Researcher: This site mixes oily and aromatic side chains with charged ones, so a binder has to cover a greasy surface without stranding the charges around it. The target is a P-loop NTPase fold protein from Enterobacteriaceae, possibly a single domain, and the binder is a 63-residue helical miniprotein.

Target: YLQKIIQLSFKLPRPEAFDLRNEFRQRAEELYQQINNQPQDSGMARDLAAVTDTYGAALSTPREIHQAINSLIFLYPGMRDFVYFPDLCLLQLIRVKNPALYDWAEHYLTERSVIETGQGMLSDREKADFRKGLIRCMKMLRASNADSYLSLAEWTPGISGHDDEHLNLFEPVSEDFRHIQTTDKRLSSLTHW

Starting binder: RDEFRFYRLFLAVRTYRYAAYFRRRGRSGRREQRRTFAFFARLAERLGDRRLARFAERLAAES

Co-folded model of the target and the binder:
């Protein structure tokens, strides 16, 4: 019985998944045009398509699309001068799909920026609390596995390890990355990735 | 590979959310508003985001 239910779930056609990604992209493009009174340029359109293809595939329901779009409607008008629209879209897709992880990452990246800019330091106890919080978050999301930790490390700096026992946080930023950012003073290349 | 991309993005979101919070607080939060956004402006400058830094500076001055 359980095995039959699982097979029915996997064998259902997925035209709704492709429709959901297209709906998100179209509504996001409409929002951009409404707020900026012009369409996105071709580079931004490619980046938005890549975001929807990569992270929009995780959307499972029309409700998740509404949540992501409503977040954009709330955030983007006030932020349009400060953010690259496809990046904001990426962030809202992550927030909708992994809200506990999003909240953890927001706090972690804020504290890292404080450390990286010389505006403060964390005690060993505070660092341990971040580690415990991430482990708890990954367990609640059922993502305590190597693929999920590796994916997190791609956009959350200073994280290494592939399971709860080998997880390291607040590792130093590489000299190559820091040198490239300092030498490349073009905000557009940093913000339009 | 751009580790600072997400630092700047999260700081921008946090700056906007705090702006909405202090707008609801009004005059009772004015001193804290000034301190908060002056700090966010310093972070933004050190992260190389002049546009966000100017936005935070304006929010600090509105208090």
């Amino acid at each position: 019985y359980l095995q039959k239910i699982i097979q029915l779930s996997f064998k259902l056609p997925r035209p709704e998944a492709f429709d959901l990604r297209n709906e998100f992209r179209q509504r996001a493009e409409e929002l951009y045009q409404q707020i900026n009174n012009q369409p996105q340029d071709s580079g931004m359109a490619r980046d938005l398509a890549a975001v929807t293809d990569t992270y929009g595939a995780a959307l499972s329901t029309p409700r998740e699309i509404h949540q992501a779009i409503n977040s954009l409607i709330f955030l983007y008008p006030g932020m349009r001068d400060f953010v690259y629209f496809p990046d904001l879209c990426l962030l809202q897709l992550i927030r909708v799909k992994n809200p506990a992880l999003y909240d953890w990452a927001e706090h972690y990246l804020t504290e890292r920026s404080v450390i990286e800019t010389g505006q403060g330091m964390l005690s060993d106890r505070e660092k341990a609390d971040f580690r415990k919080g991430l482990i708890r978050c990954m367990k609640m999301l059922r993502a305590s596995n190597a693929d999920s930790y590796l994916s997190l490390a791609e956009w959350t700096p200073g994280i290494s390890g592939h399971d709860d026992e080998h997880l390291n946080l607040f590792e130093p930023v590489s000299e190559d990355f820091r040198h490239i950012q300092t030498t490349d003073k073009r905000l557009s290349s940093l913000t339009h990735w | 590979r751009d580790e600072f991309r997400f630092y700047r993005l999260f700081l921008a979101v946090r700056t906007y959310r705090y702006a909405a919070y202090f707008r609801r607080r009004g005059r009772s939060g004015r001193r804290e508003q000034r301190r908060t956004f002056a700090f966010f402006a310093r972070l933004a400058e050190r992260l190389g985001d002049r546009r966000l830094a100017r936005f935070a500076e304006r929010l600090a001055a509105e208090s």

Modeller: All the structures and binding effects we discuss are computed, not measured.

Researcher: The first step puts asparagine in place of the binder's Arg1. What happens?

Modeller: Predicted binding is essentially unchanged. Neither side chain at this end of the chain keeps hold of the target, so the start remains our working design.

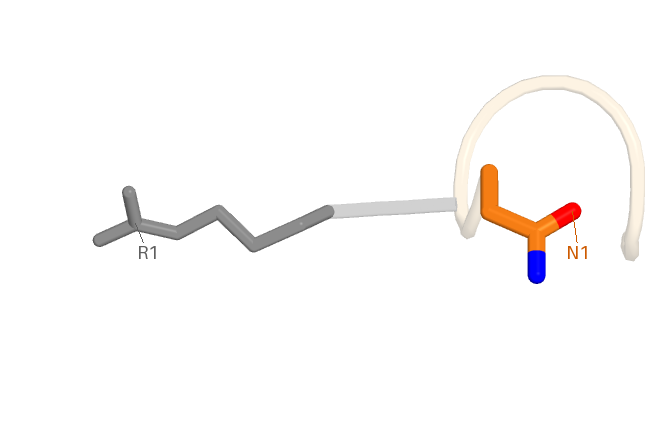
Asparagine in place of Arg1, with no target residue near enough to draw; close-ups show old side chains gray, new ones orange and target residues blue. Dashes in these pictures mark polar contacts in a single prediction; the text goes by what most predictions agree on, which may be fewer bonds.

Researcher: And serine in place of Asp2?

Modeller: It is about as likely to bind, by the model. The aspartate has no lasting target contact, but the variant's placement is uncertain, so I cannot say what serine touches.

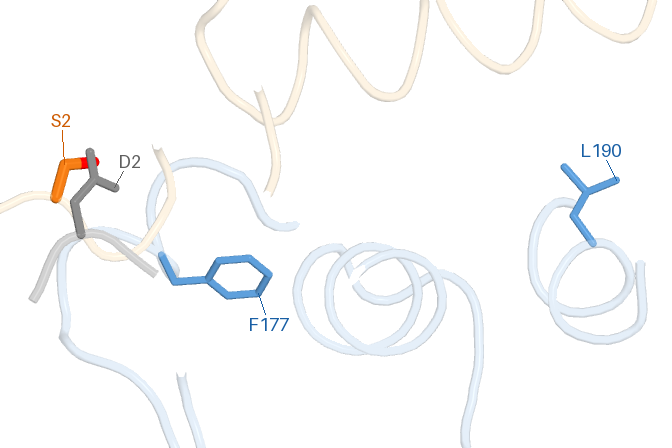
Serine in place of Asp2, with target Phe177 and Leu190.

Researcher: What about methionine in place of Arg5, serine in place of Arg8 and glutamine in place of Arg46, together?

Modeller: That is a poorer predicted binder, with no reliable pose. In the working design, Arg5 forms a salt bridge with target Asp87, Arg46 hydrogen-bonds to the backbone of target Thr117, and Arg8 has no regular partner. Losing the charge pair may matter, but this step cannot separate the mutations.

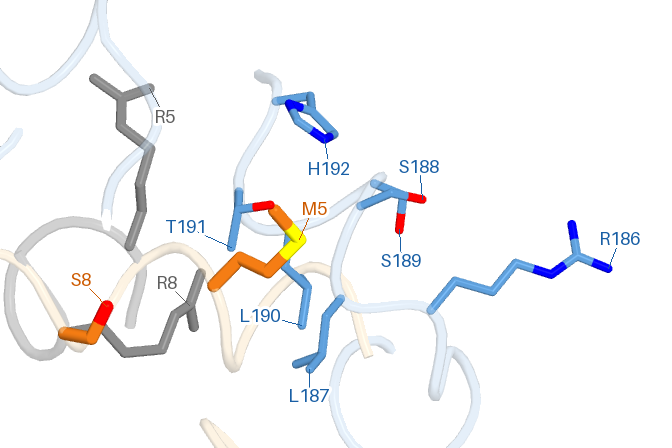
Methionine in place of Arg5 and serine in place of Arg8, overlaid on the earlier pose beside target residues Arg186 to His192.

Researcher: Arginine in place of Phe10?

Modeller: This is expected to hurt. The ring, on the binder's first helix, nestles among target Leu91, Tyr102, Ala105, Glu106, Leu109 and Trp155. The variant has no dependable pose, but burying a charge in that largely nonpolar pocket is probably costly.

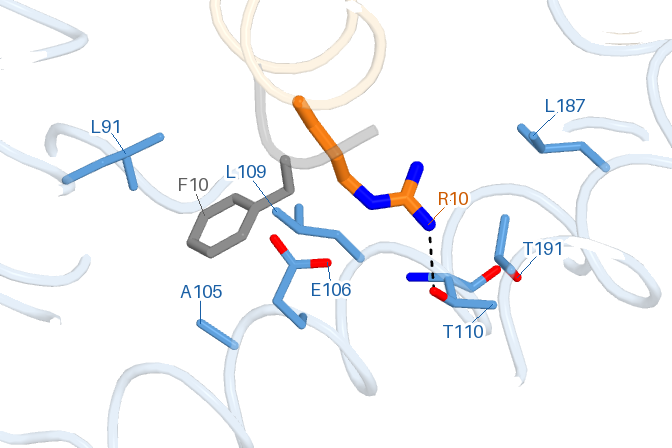
Arginine in place of Phe10, with target residues including Leu91, Ala105, Glu106 and Leu109.

Researcher: Methionine in place of Glu3?

Modeller: Predicted binding stays level. The glutamate, in the binder's opening loop, lies against target Val173 and Phe177, whereas methionine meets target Pro157. The pose moves, and binder Tyr16 loses its hydrogen bond to the backbone of target Phe74. It looks like an even trade.

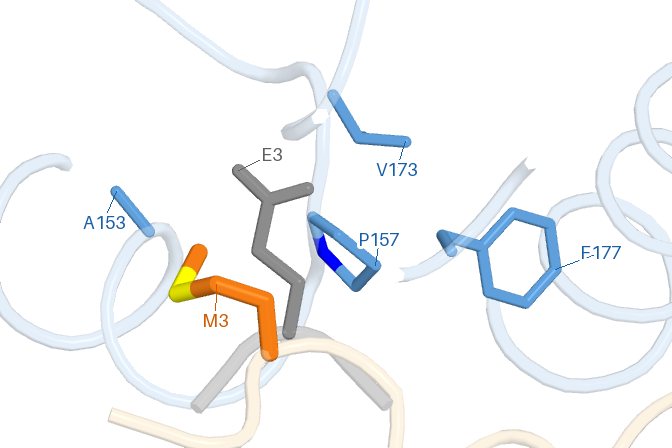
Methionine in place of Glu3, with target Ala153, Pro157, Val173 and Phe177.

Researcher: Methionine in place of Arg46?

Modeller: That is expected to make little difference. This second-helix position gives up its hydrogen bond to the backbone of target Thr117, but methionine rests on Thr117 and nearby Gln119. The bond seems dispensable, so we keep the working design.

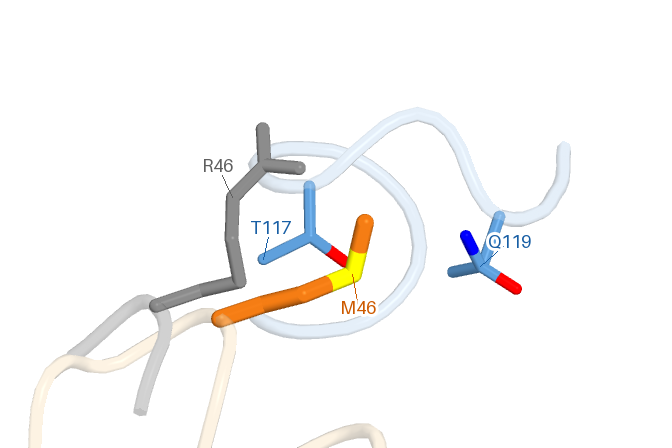
Methionine in place of Arg46, with target Thr117 and Gln119.

Researcher: Tyrosine in place of Ala12?

Modeller: Predicted binding is much stronger, and this becomes the working design. Alanine, on the first helix, only grazes target Met79 and Val83, while tyrosine lies against target Phe82 and Val83. The ring probably covers a nonpolar patch that a methyl group leaves bare. The binder also resettles: its Phe6 reaches target Leu91, its Val13 moves from target Met79 to Leu75, and its Tyr16 hydrogen-bonds to the target backbone at Gly78 instead of Phe74.

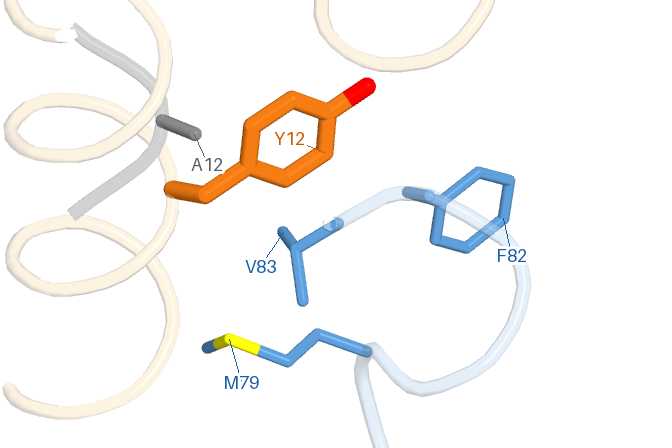
Tyrosine in place of Ala12, with target Met79, Phe82 and Val83.

Researcher: What does serine in place of Asp2 do on this background?

Modeller: Now it makes a far poorer predicted binder. Aspartate just brushes target Phe177, and serine just brushes target Glu154, which explains little. However, the pose shifts, breaking the salt bridge from binder Arg5 to target Asp87 and the hydrogen bond from binder Tyr16 to target Gly78. The effect may be indirect, and it evidently depends on the background.

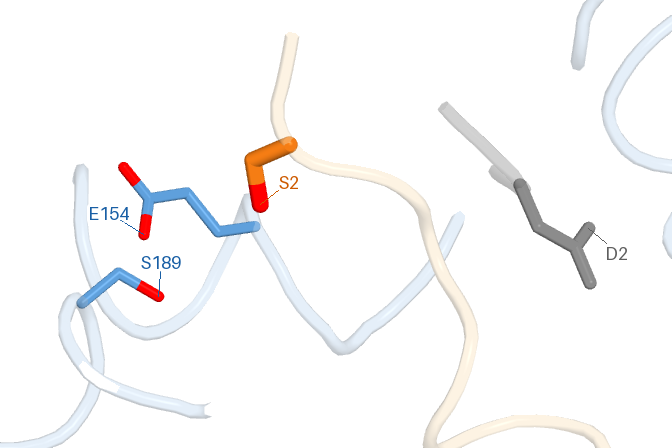
Serine in place of Asp2, with target Glu154 and Ser189 and the old binder overlaid on the new pose.

Researcher: Take valine in place of Leu9, arginine in place of Leu43 and valine in place of Ala56.

Modeller: Together they are expected to help, and all three enter the working design. Val9 still touches target Leu88 and Leu91 but falls short of Val83 and Asp87. On the second helix, Leu43 has no steady contact, whereas Arg43 hydrogen-bonds to target Ser113, including its backbone, and Gln119. Position 56, on the third helix, stays off the target. The pose shifts too, bringing binder Phe55 onto target Met79. Arginine suits that polar edge, but no single mutation can take the credit.

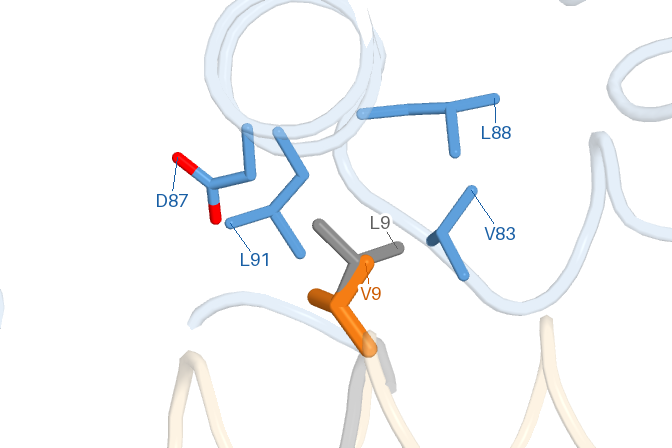
Valine in place of Leu9, with target Val83, Asp87, Leu88 and Leu91.

Researcher: How about serine in place of Glu3, aspartate in place of Phe10 and glutamate in place of Arg51?

Modeller: By the model, that variant is far less likely to bind, and its pose is unresolved. In the working design, Glu3 now pairs with target Arg112, Phe10 fills its pocket, and Arg51 leans on target Phe82 while hydrogen-bonding to the backbone of target Asp81. A charge at position 10 is again suspect, though any of these losses could contribute.

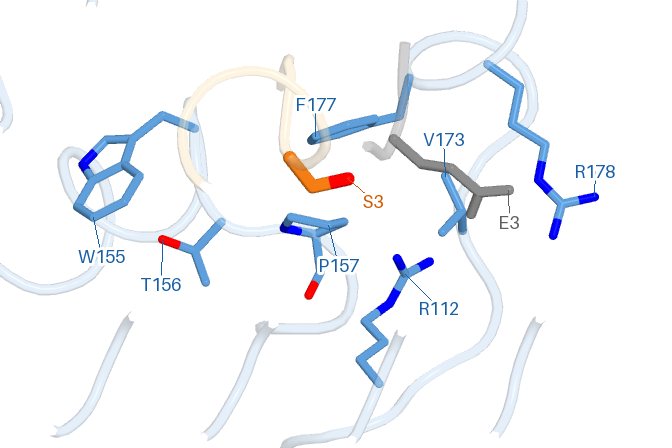
Serine in place of Glu3, overlaid on the earlier pose with target residues including Arg112, Pro157, Val173 and Phe177.

Researcher: And leucine back in place of Val9?

Modeller: This gives a better predicted binder, so it is carried forward. The longer side chain regains target Val83 and Asp87 while keeping Leu88 and Leu91, presumably filling the hollow more completely. That comes despite losing a hydrogen bond from binder Arg43 to target Ser113, and binder Arg58's contact with target Phe82. It suggests the earlier gain comes from Arg43, Val56 or both.

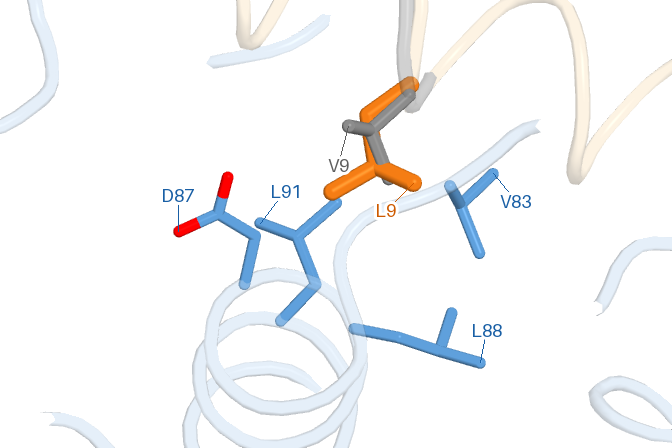
Leucine in place of Val9, with target Val83, Asp87, Leu88 and Leu91.

Researcher: Leucine in place of Tyr7?

Modeller: Predicted binding hardly moves, and tyrosine stays. Both side chains sit on target Leu109 and Thr110, and only tyrosine extends to target Ser113. Nonpolar bulk seems sufficient here.

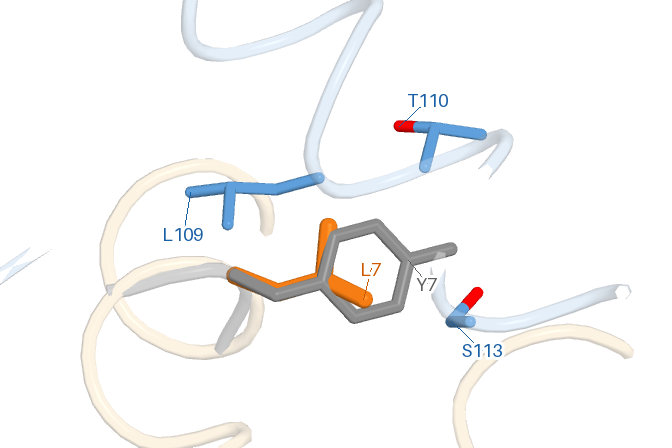
Leucine in place of Tyr7, with target Leu109, Thr110 and Ser113.

Researcher: Threonine in place of Arg5?

Modeller: The mutation is expected to hurt badly. Arginine bridges to target Asp87, but short, neutral threonine scarcely reaches it, and the pose changes. With the position now altered alone, the charge pair looks important, consistent with the earlier variant carrying methionine here.

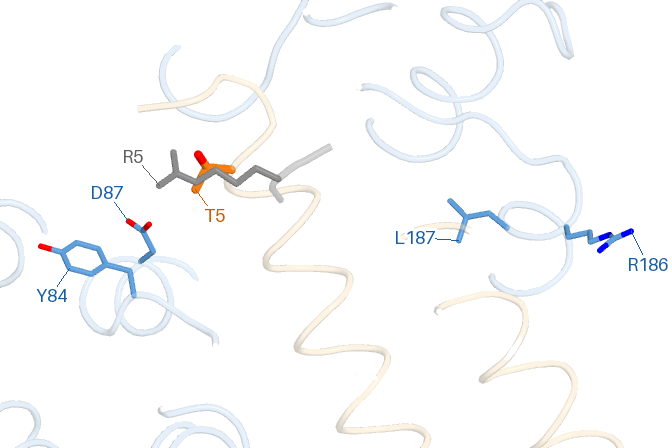
Threonine in place of Arg5, with target Tyr84, Asp87, Arg186 and Leu187.

Researcher: Isoleucine in place of Phe6?

Modeller: It is a comparable predicted binder, so phenylalanine remains. Isoleucine keeps target Asp87 and Trp155 and exchanges Leu90 and Leu91 for Leu109. This patch apparently accepts more than one hydrophobic shape.

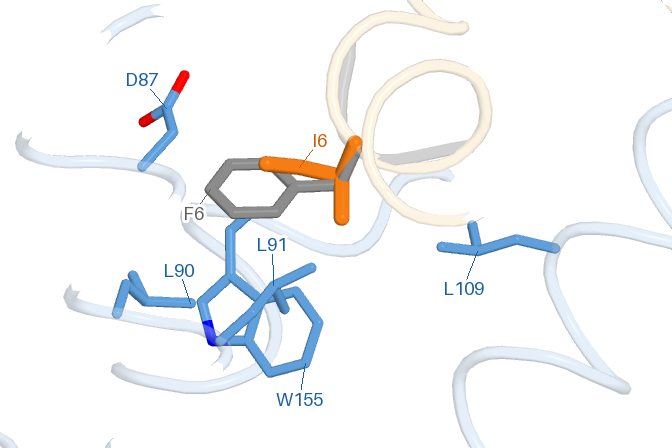
Isoleucine in place of Phe6, with target Asp87, Leu90, Leu91, Leu109 and Trp155.

Researcher: Alanine in place of Leu47?

Modeller: Predicted binding is much weaker. Leucine makes only glancing contact with target Thr117 and alanine makes none that lasts, too small a difference to explain this. The pose shifts, so perhaps leucine helps hold the binder's own helices in position.

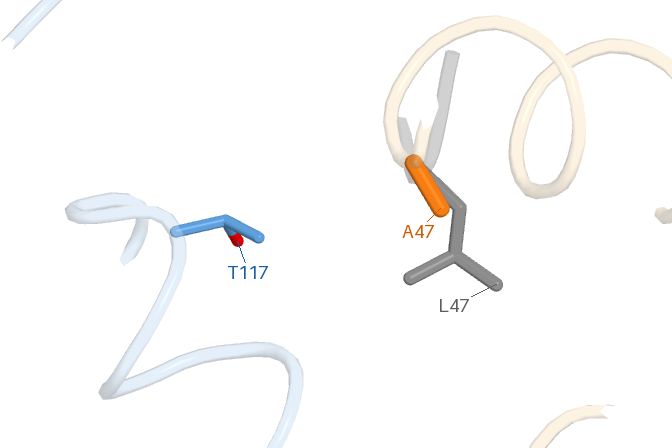
Alanine in place of Leu47, with target Thr117.

Researcher: Valine in place of Tyr16?

Modeller: The model finds this more likely to bind, and it becomes the working design. Valine keeps target Phe74, Leu75 and Met79 but lets go of Gly78. Meanwhile binder Tyr12 gains target Met79, and binder Phe55 gains Gly78. The smaller side chain may leave those rings room to settle.

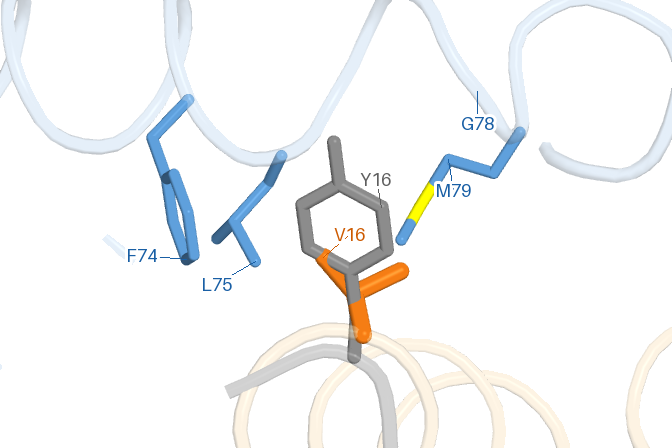
Valine in place of Tyr16, with target Phe74, Leu75, Gly78 and Met79.

Researcher: Which design comes out best overall?

Modeller: This last one, which carries Tyr12, Val16, Arg43 and Val56. It is a far better predicted binder than the start, with a confidently modelled interface.

Final binder: RDEFRFYRLFLYVRTVRYAAYFRRRGRSGRREQRRTFAFFARRAERLGDRRLARFVERLAAES

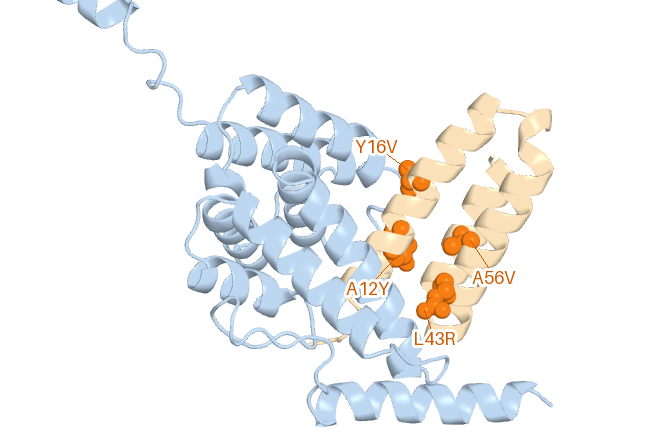
The final complex, with the target pale blue, the binder pale orange and side chains that differ from the start as orange spheres.

Researcher: So what does this target want from a binder?

Modeller: The predictions favor a nonpolar face along the binder's first helix. That means phenylalanine at 10 in the pocket by target Leu91 and Leu109, leucine over valine at 9, tyrosine over alanine at 12 against target Phe82 and Val83, and compact valine over tyrosine at 16. Positions 6 and 7 tolerate aromatic or aliphatic hydrophobes.

Around that face, they favor Arg5 paired with target Asp87. Arg43 beside target Ser113 may add to this, although its effect is never separated from that of Val56. The predictions argue against a charge at binder position 10, a short neutral residue at 5, and trimming Leu47 to alanine. Once Tyr12 is present, they also favor keeping Asp2. Like Leu47, it hardly touches the target, so a lack of contacts does not make a position safe to change.